Q: What surface of the target does this nanobody cover?

A: The target is a copper-binding protein from Rahnella. The nanobody lies across a patch of strands and neighboring loops, where aromatic and other nonpolar side chains sit among charged ones. All structures and binding outcomes here are computed rather than measured.

Q: The target sequence is: MDGHTMAMENVQTYESEGVITQWQSDRVGISHHAIPALKWPAMTMNFRLPPEIAANSLPAGTPVAFSFVKTDTAYQLLTLTPLKR

The starting nanobody, our first baseline, is: QVQLQESGGGLVQPGGSLRLSCAASGFTFSDYAMSWVRQAPGEGREWVSYISDLGDMLYYADSVKGRFTIARDNVKNTLYLLMDSLKSDDTAVYYCARAKSKSPEGLREENFDVWGQGTQVTVSS

Predicted structure:
Amino acid sequence: MDGHTMAMENVQTYESEGVITQWQSDRVGISHHAIPALKWPAMTMNFRLPPEIAANSLPAGTPVAFSFVKTDTAYQLLTLTPLKR
Amino acid sequence: QVQLQESGGGLVQPGGSLRLSCAASGFTFSDYAMSWVRQAPGEGREWVSYISDLGDMLYYADSVKGRFTIARDNVKNTLYLLMDSLKSDDTAVYYCARAKSKSPEGLREENFDVWGQGTQVTVSS
């Protein structure tokens, strides 16, 4: 954040695509494609929303590309981008 | 009626990975926090991981942090445990358990009211 990216070297980030299933103030539900790096099937999960993304909610049914990190306490969304049809 | 059924266990070499699944039926899965608990031969049960009812809060035992990942799918009524970097110390029967309360305190076995039959994980050295 303040020019130090050392945490990125030790943090695995993951990317997938999916569809918004619900949007709440601090979390978003996404029905997403399999994530091979985690050996996850396609599934529906809730991700924590950072304040920057939470301010710009998307309706359920919106296709998205997203990235996240898993921490010891949560699945934290990093980026979220609507996909055009 | 109320049931939890684990699957996905097996024999794996050290450093290997497994994904455990727990299918829930007979109750509203999304109303309950869930845990994985394991029991090695001749030992007591050891709590492994806990996930809140909506999946927005996770907890891990220190012995598995960074190696294990808990997740849930409230549409499919399924709890998962992805185990990476497995060690011989991880050899155990793994149980899926439903929490009596939403509080993460009291992760002892008496705080879980529904248990599966378990799935065996064996890490051979």

How do the two meet?

A: Side-on, through the binder's framework and CDR2 loop. The framework covers the target from L38 to T44 and also reaches its K70, D72 and Y75. CDR2 meets target R27, N46, R48 and the stretch from T73 to Y75.

Q: The first trial is M57R, in the binder's CDR2. How does it fare?

A: Predicted binding is stronger, and M57R enters the baseline. Both methionine and arginine only graze target R48 and T73, while binder L82 loses its packing against target L38. These contacts don't explain the gain.

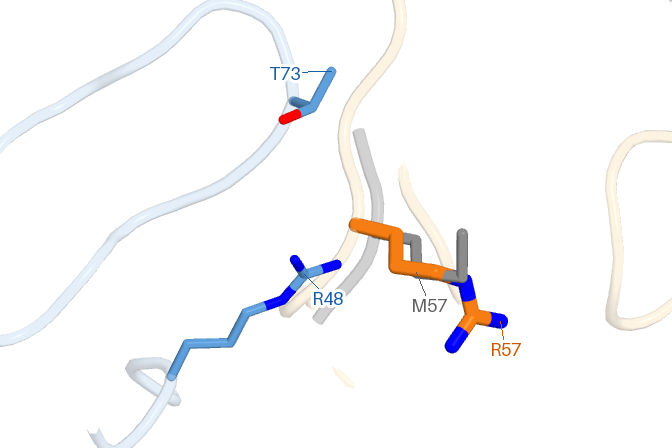
M57R beside target R48 and T73, with the old side chain in gray, the new one in orange and target residues in blue. Only one of the repeated predictions is pictured each time, with dashes for its possible hydrogen bonds; the discussion ignores those that don't recur across predictions.

Q: What does G55W do, in the same loop?

A: It ranks far worse. The glycine lies in light contact with target N46 and Y75, and with tryptophan there the nanobody cannot be placed reliably. There may be no room for a large ring, or the loop may need a backbone shape that glycine adopts most easily.

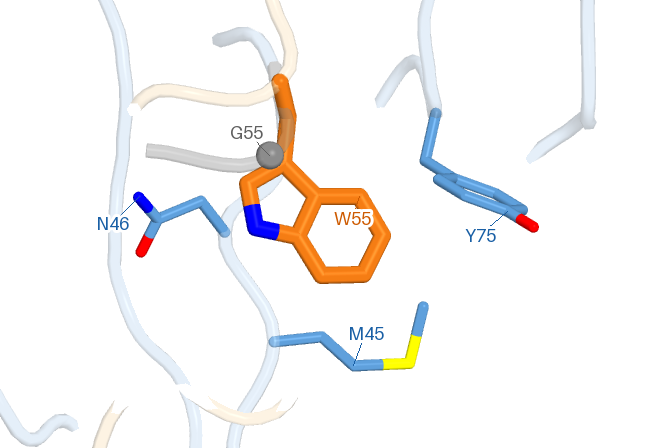
G55W with target M45, N46 and Y75.

Q: And G55L?

A: This too is predicted to bind far more weakly, again without a dependable pose. Leucine is smaller than tryptophan but still much bulkier than glycine, so the same reasoning could apply. The baseline keeps G55.

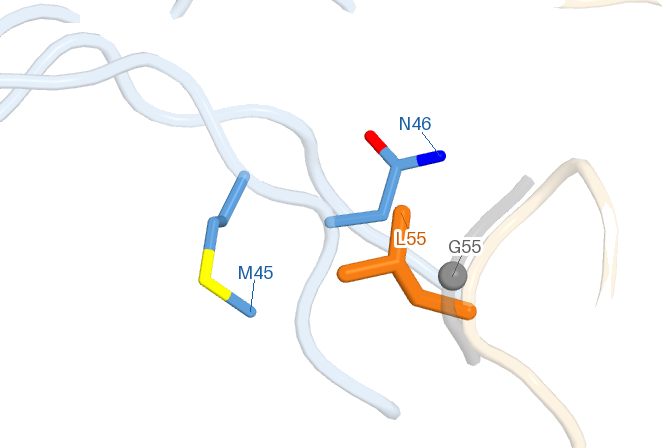
G55L next to target M45 and N46.

Q: What happens with L54D, one position earlier in CDR2?

A: The calculation disfavors it. Leucine rests against target R27 and makes a backbone hydrogen bond to target N46. Aspartate keeps that bond and forms a salt bridge with R27. Nonpolar contact with the arginine may be worth more here than charge pairing, which carries the cost of stripping water from both partners.

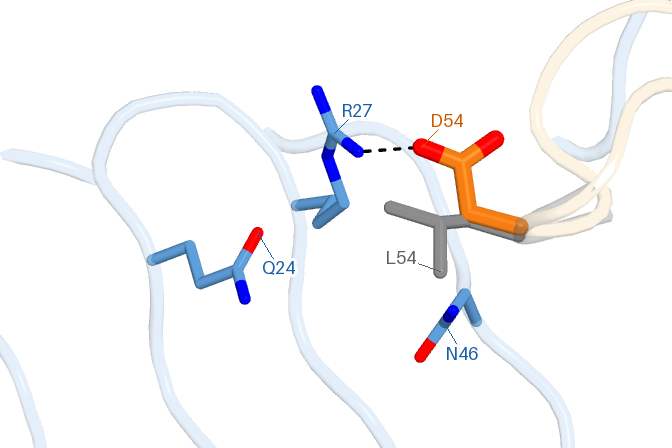
L54D among target Q24, R27 and N46.

Q: How about L54D+F112Y, which includes a CDR3 edit?

A: The pair ranks worse than the baseline. Aspartate again replaces packing against target R27 with a salt bridge, and binder position 112 has no lasting contact with the target as either residue. Its added hydroxyl does not make up for L54D.

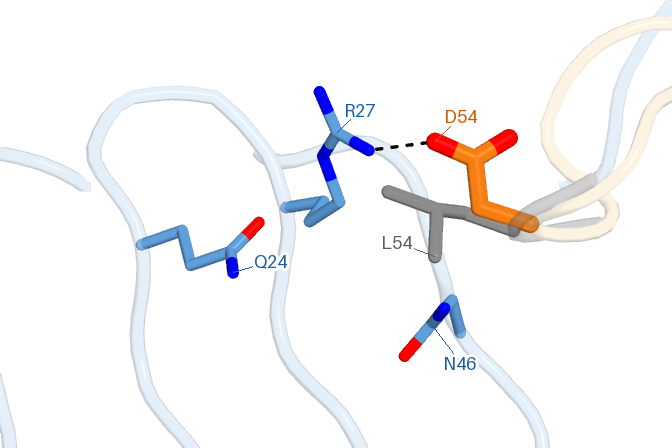
The L54D edit of this pair, with target Q24, R27 and N46.

Q: What comes of L54D+R57M?

A: Predicted binding is far weaker, and the pose is too uncertain for contacts to be read. Restoring methionine turns the plain loss from L54D alone into a large one, which agrees with the earlier preference for arginine at binder position 57.

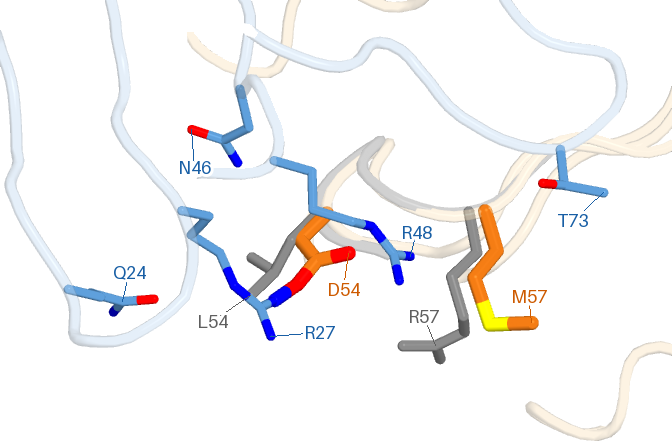
L54D+R57M with target Q24, R27, N46, R48 and T73.

Q: Where does L54G rank?

A: Worse than the baseline. The backbone hydrogen bond to target N46 survives, as it needs no side chain, but the packing against target R27 disappears. Binder S17 also stops resting against target K39. This suggests that the leucine side chain itself contributes.

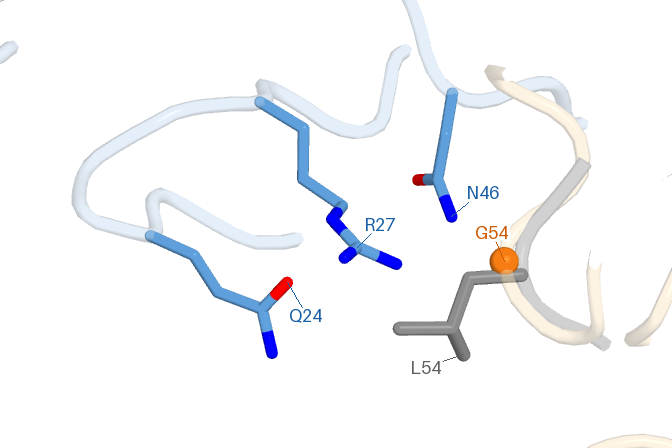
L54G near target Q24, R27 and N46.

Q: What is the result of L54K+R57E?

A: The modelled interface deteriorates. Lysine preserves leucine's contacts with target R27 and N46, glutamate only brushes target R48 and T73 as arginine does, and binder L82 loses its packing with target W40. A positive charge beside R27 may be unwelcome, but this trial cannot separate the two edits.

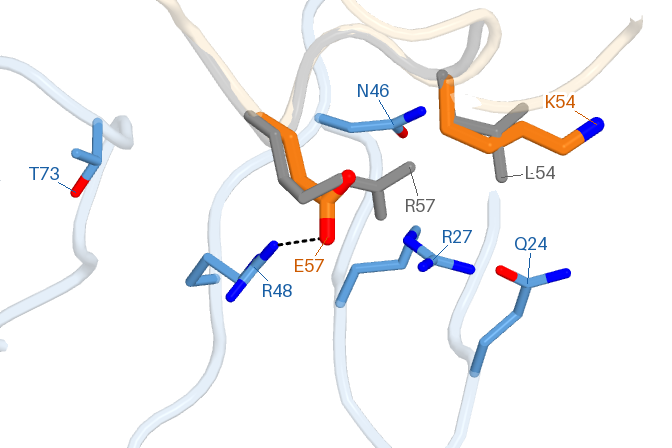
L54K+R57E alongside target Q24, R27, N46, R48 and T73.

Q: Further along CDR2, what does L58V do?

A: It is predicted to bind far more weakly. Leucine lies against target T73, A74 and Y75, with a hydrogen bond from its backbone to that of T73. Valine keeps the bond but packs only against T73. Binder D56 also exchanges its backbone hydrogen bond to target R48 for simple packing. The shorter side chain, branched close to the backbone, probably fits this surface poorly and shifts the loop.

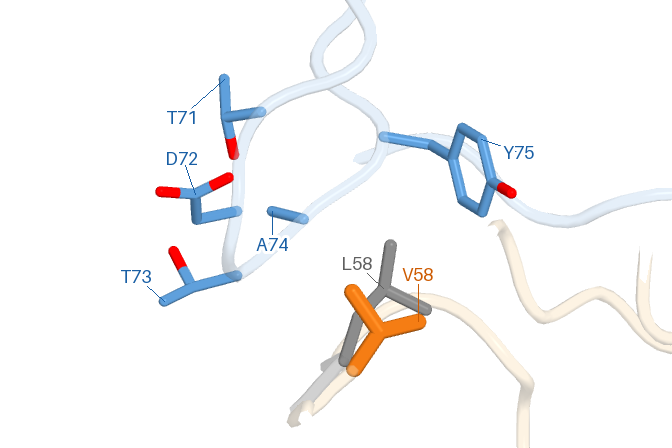
L58V against the target stretch from T71 to Y75.

Q: And the neighboring pair D56Y+R57H?

A: Predicted binding is weaker. Binder D56 has a salt bridge to target R27 and a backbone hydrogen bond to target R48, although it sits near the like charge of target D26. Tyrosine gives these up to lie against target R27, N46 and F47, while histidine stays at the fringe of target R48 and T73. The cost could come from the lost polar contacts, the removal of binder R57, or both.

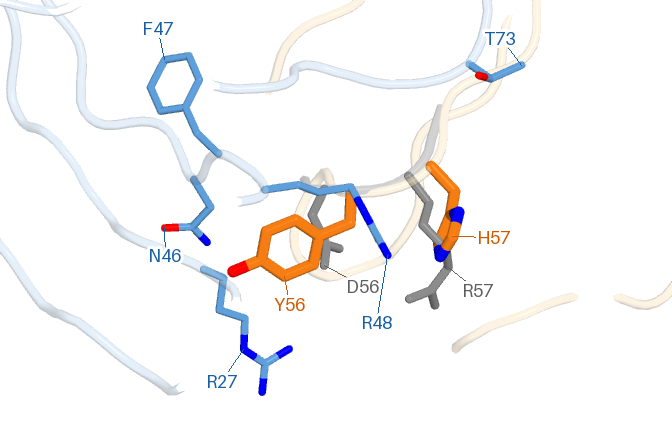
D56Y+R57H with target R27, N46, F47, R48 and T73.

Q: How does L54S+L58S turn out?

A: It is strongly disfavored by the calculation, and no trustworthy pose emerges. Small polar serines replace the leucines that cover target R27 and T73 to Y75. Lost nonpolar packing is a likely cause, though each edit's share is unknown.

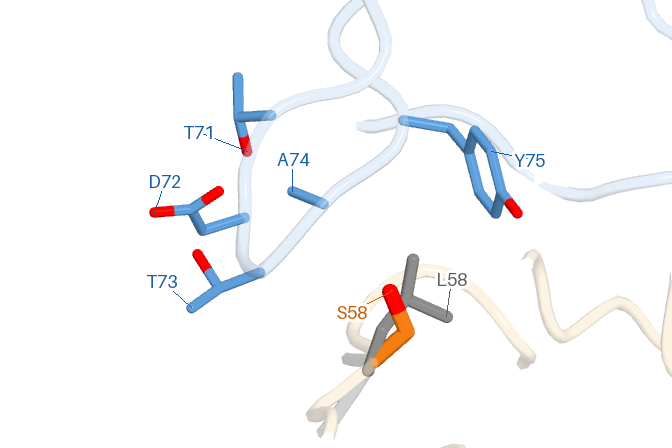
The L58S edit of this pair, with target T71 to Y75.

Q: What about Y59R, at the end of CDR2?

A: It is predicted to bind more tightly, so the baseline now carries M57R+Y59R. Tyrosine and arginine both make only glancing contact with target D72. A positive charge near that aspartate may help, but no salt bridge appears, so this remains an inference.

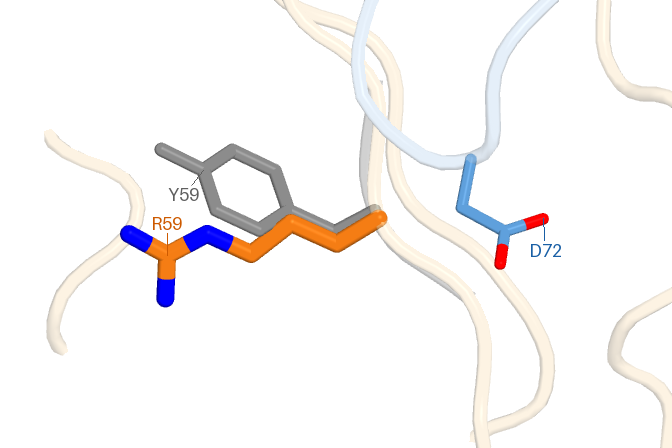
Y59R beside target D72.

Q: What follows from L54V+L107Y, in CDR2 and CDR3?

A: The design ranks better, and both edits join the baseline. Valine retains the packing against target R27 and the backbone hydrogen bond to target N46. Binder position 107 makes no steady contact before or after, and binder D56 loses its salt bridge to R27. The contacts don't account for the gain, and neither edit can be credited alone.

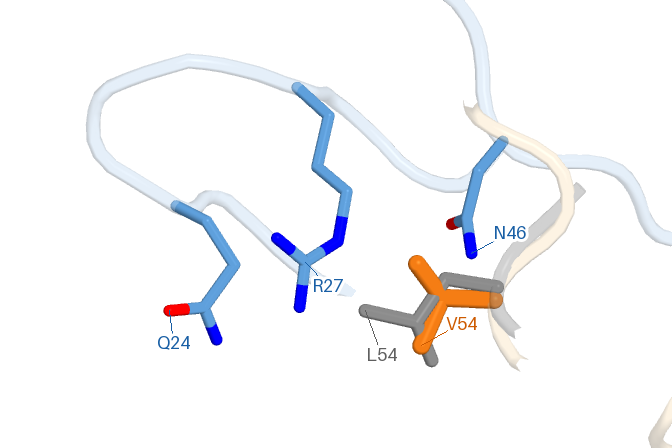
The L54V edit of this pair, with target Q24, R27 and N46.

Q: On that baseline, how does L58Q do?

A: Predicted binding is far weaker. Glutamine keeps leucine's contacts with target T73, A74 and Y75 and adds a hydrogen bond to the A74 backbone. However, binder D56 loses its backbone bond to target R48, and binder R57 now presses against that same positively charged residue. An extra hydrogen bond apparently cannot pay for a polar group in leucine's place and a disturbed loop.

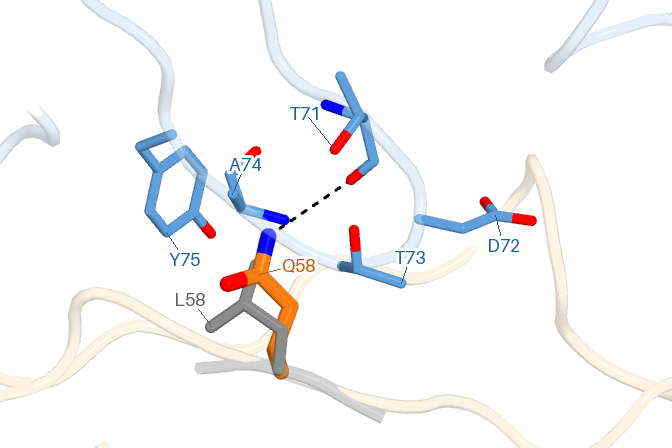
L58Q along target T71 to Y75.

Q: What does V54K give?

A: It ranks worse, even though the contacts with target R27 and N46 persist and binder D56 regains its salt bridge to R27. Here lysine is the only edit, so the loss belongs to it. Repulsion from R27 is plausible, and together with the aspartate and glycine results this points to a preference for a nonpolar side chain.

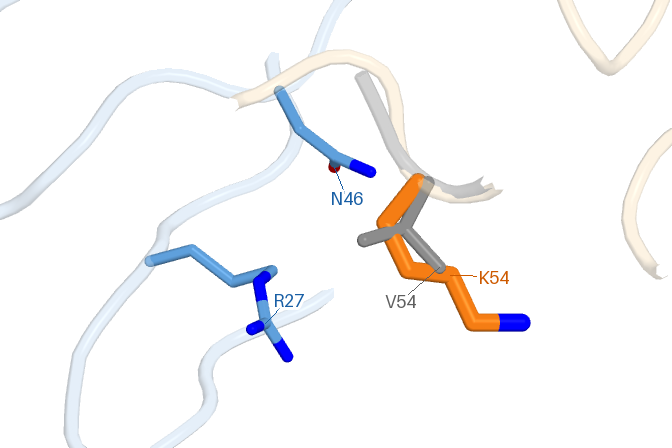
V54K next to target R27 and N46.

Q: And V54I+L58V?

A: The modelled interface deteriorates sharply. Isoleucine makes the same contacts as the valine it replaces. At binder position 58, valine holds on to target T73 and Y75 but loses A74. Binder D56 is no longer near target D26 but loses its backbone bond to target R48, and binder R57 comes close to R48's like charge. The resemblance to L58V alone makes that edit the likelier cause.

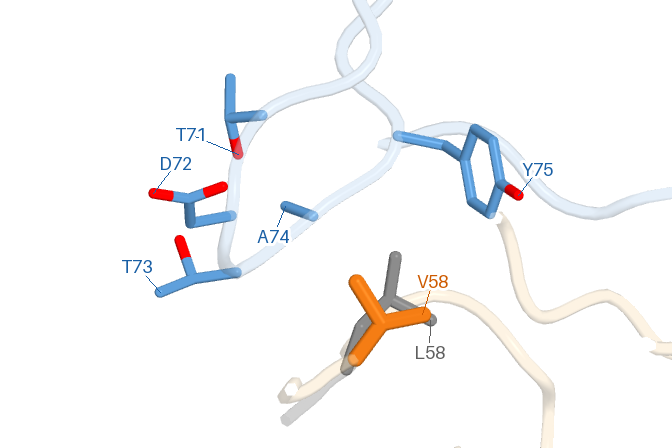
The L58V edit of this pair, with target T71 to Y75.

Q: What is the outcome of G55I+D56S, side by side in CDR2?

A: The calculation strongly disfavors the pair, and the nanobody's position on the target becomes uncertain. Isoleucine adds bulk where glycine grazes target N46 and Y75. Serine replaces an aspartate that sits near target D26 and bonds through its backbone to target R48. The result echoes G55W and G55L, which suggests that losing the glycine is enough, though the effect of D56S is not isolated.

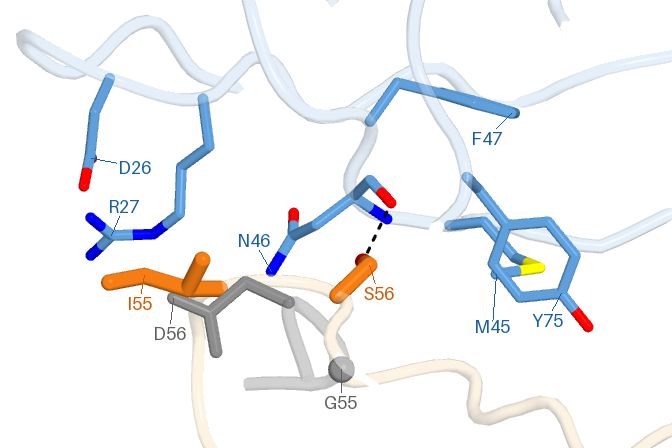
G55I+D56S with target D26, R27, M45, N46, F47 and Y75.

Q: How does L58E fare?

A: It ranks far worse, with no reliable placement on the target. Glutamate puts a charge where leucine lies against target T73, A74 and Y75, and shielding that charge from water is probably costly. Taken with valine and glutamine, this suggests that both leucine's shape and its nonpolar character matter. The baseline keeps L58.

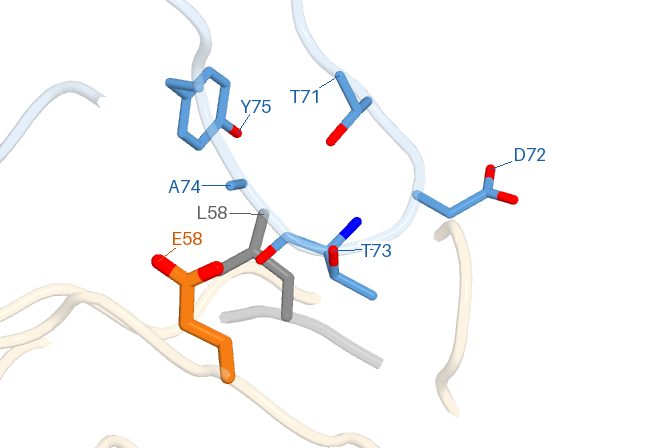
L58E beside target T71 to Y75.

Q: Which design ranks best overall?

A: The one carrying L54V+M57R+Y59R+L107Y. It is predicted to bind far more tightly than the starting nanobody, and confidence in its modelled interface is moderate.

Its sequence is: QVQLQESGGGLVQPGGSLRLSCAASGFTFSDYAMSWVRQAPGEGREWVSYISDVGDRLRYADSVKGRFTIARDNVKNTLYLLMDSLKSDDTAVYYCARAKSKSPEGYREENFDVWGQGTQVTVSS

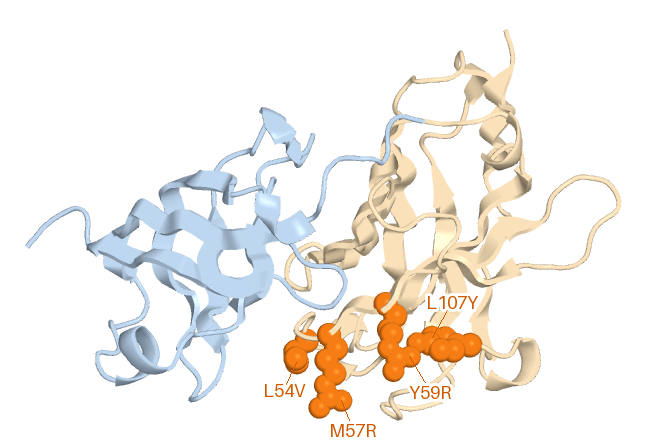
The whole final complex, with the target in pale blue, the binder in pale orange and the side chains that differ from the start as orange spheres.

Q: So what does this target want from a binder?

A: The predictions favor a broad contact shared between the framework and CDR2. Binder A71, Y80 and L82 together cover target W40, P41 and M43, while binder S17, R19 and D84 make polar contacts with target K39. Binder T69, I70, D73 and K76 add hydrogen bonds. No trial edits these framework positions, so their tolerance for change is unknown.

In CDR2, the clearest predicted preferences are glycine at 55 and leucine at 58, the latter lying against target T73 to Y75. The calculation also favors a nonpolar side chain such as valine or leucine at 54, against target R27, and arginines at 57 and 59, although both touch the target only lightly. Binder D56 supplies a backbone hydrogen bond to target R48 that several much poorer designs lose, but it is never edited alone.

The predictions argue against bulk at binder position 55, a shorter, polar or charged side chain at 58, and a charge or glycine at 54. At 54 and 58, nonpolar packing is favored even over replacements that add a salt bridge or hydrogen bond.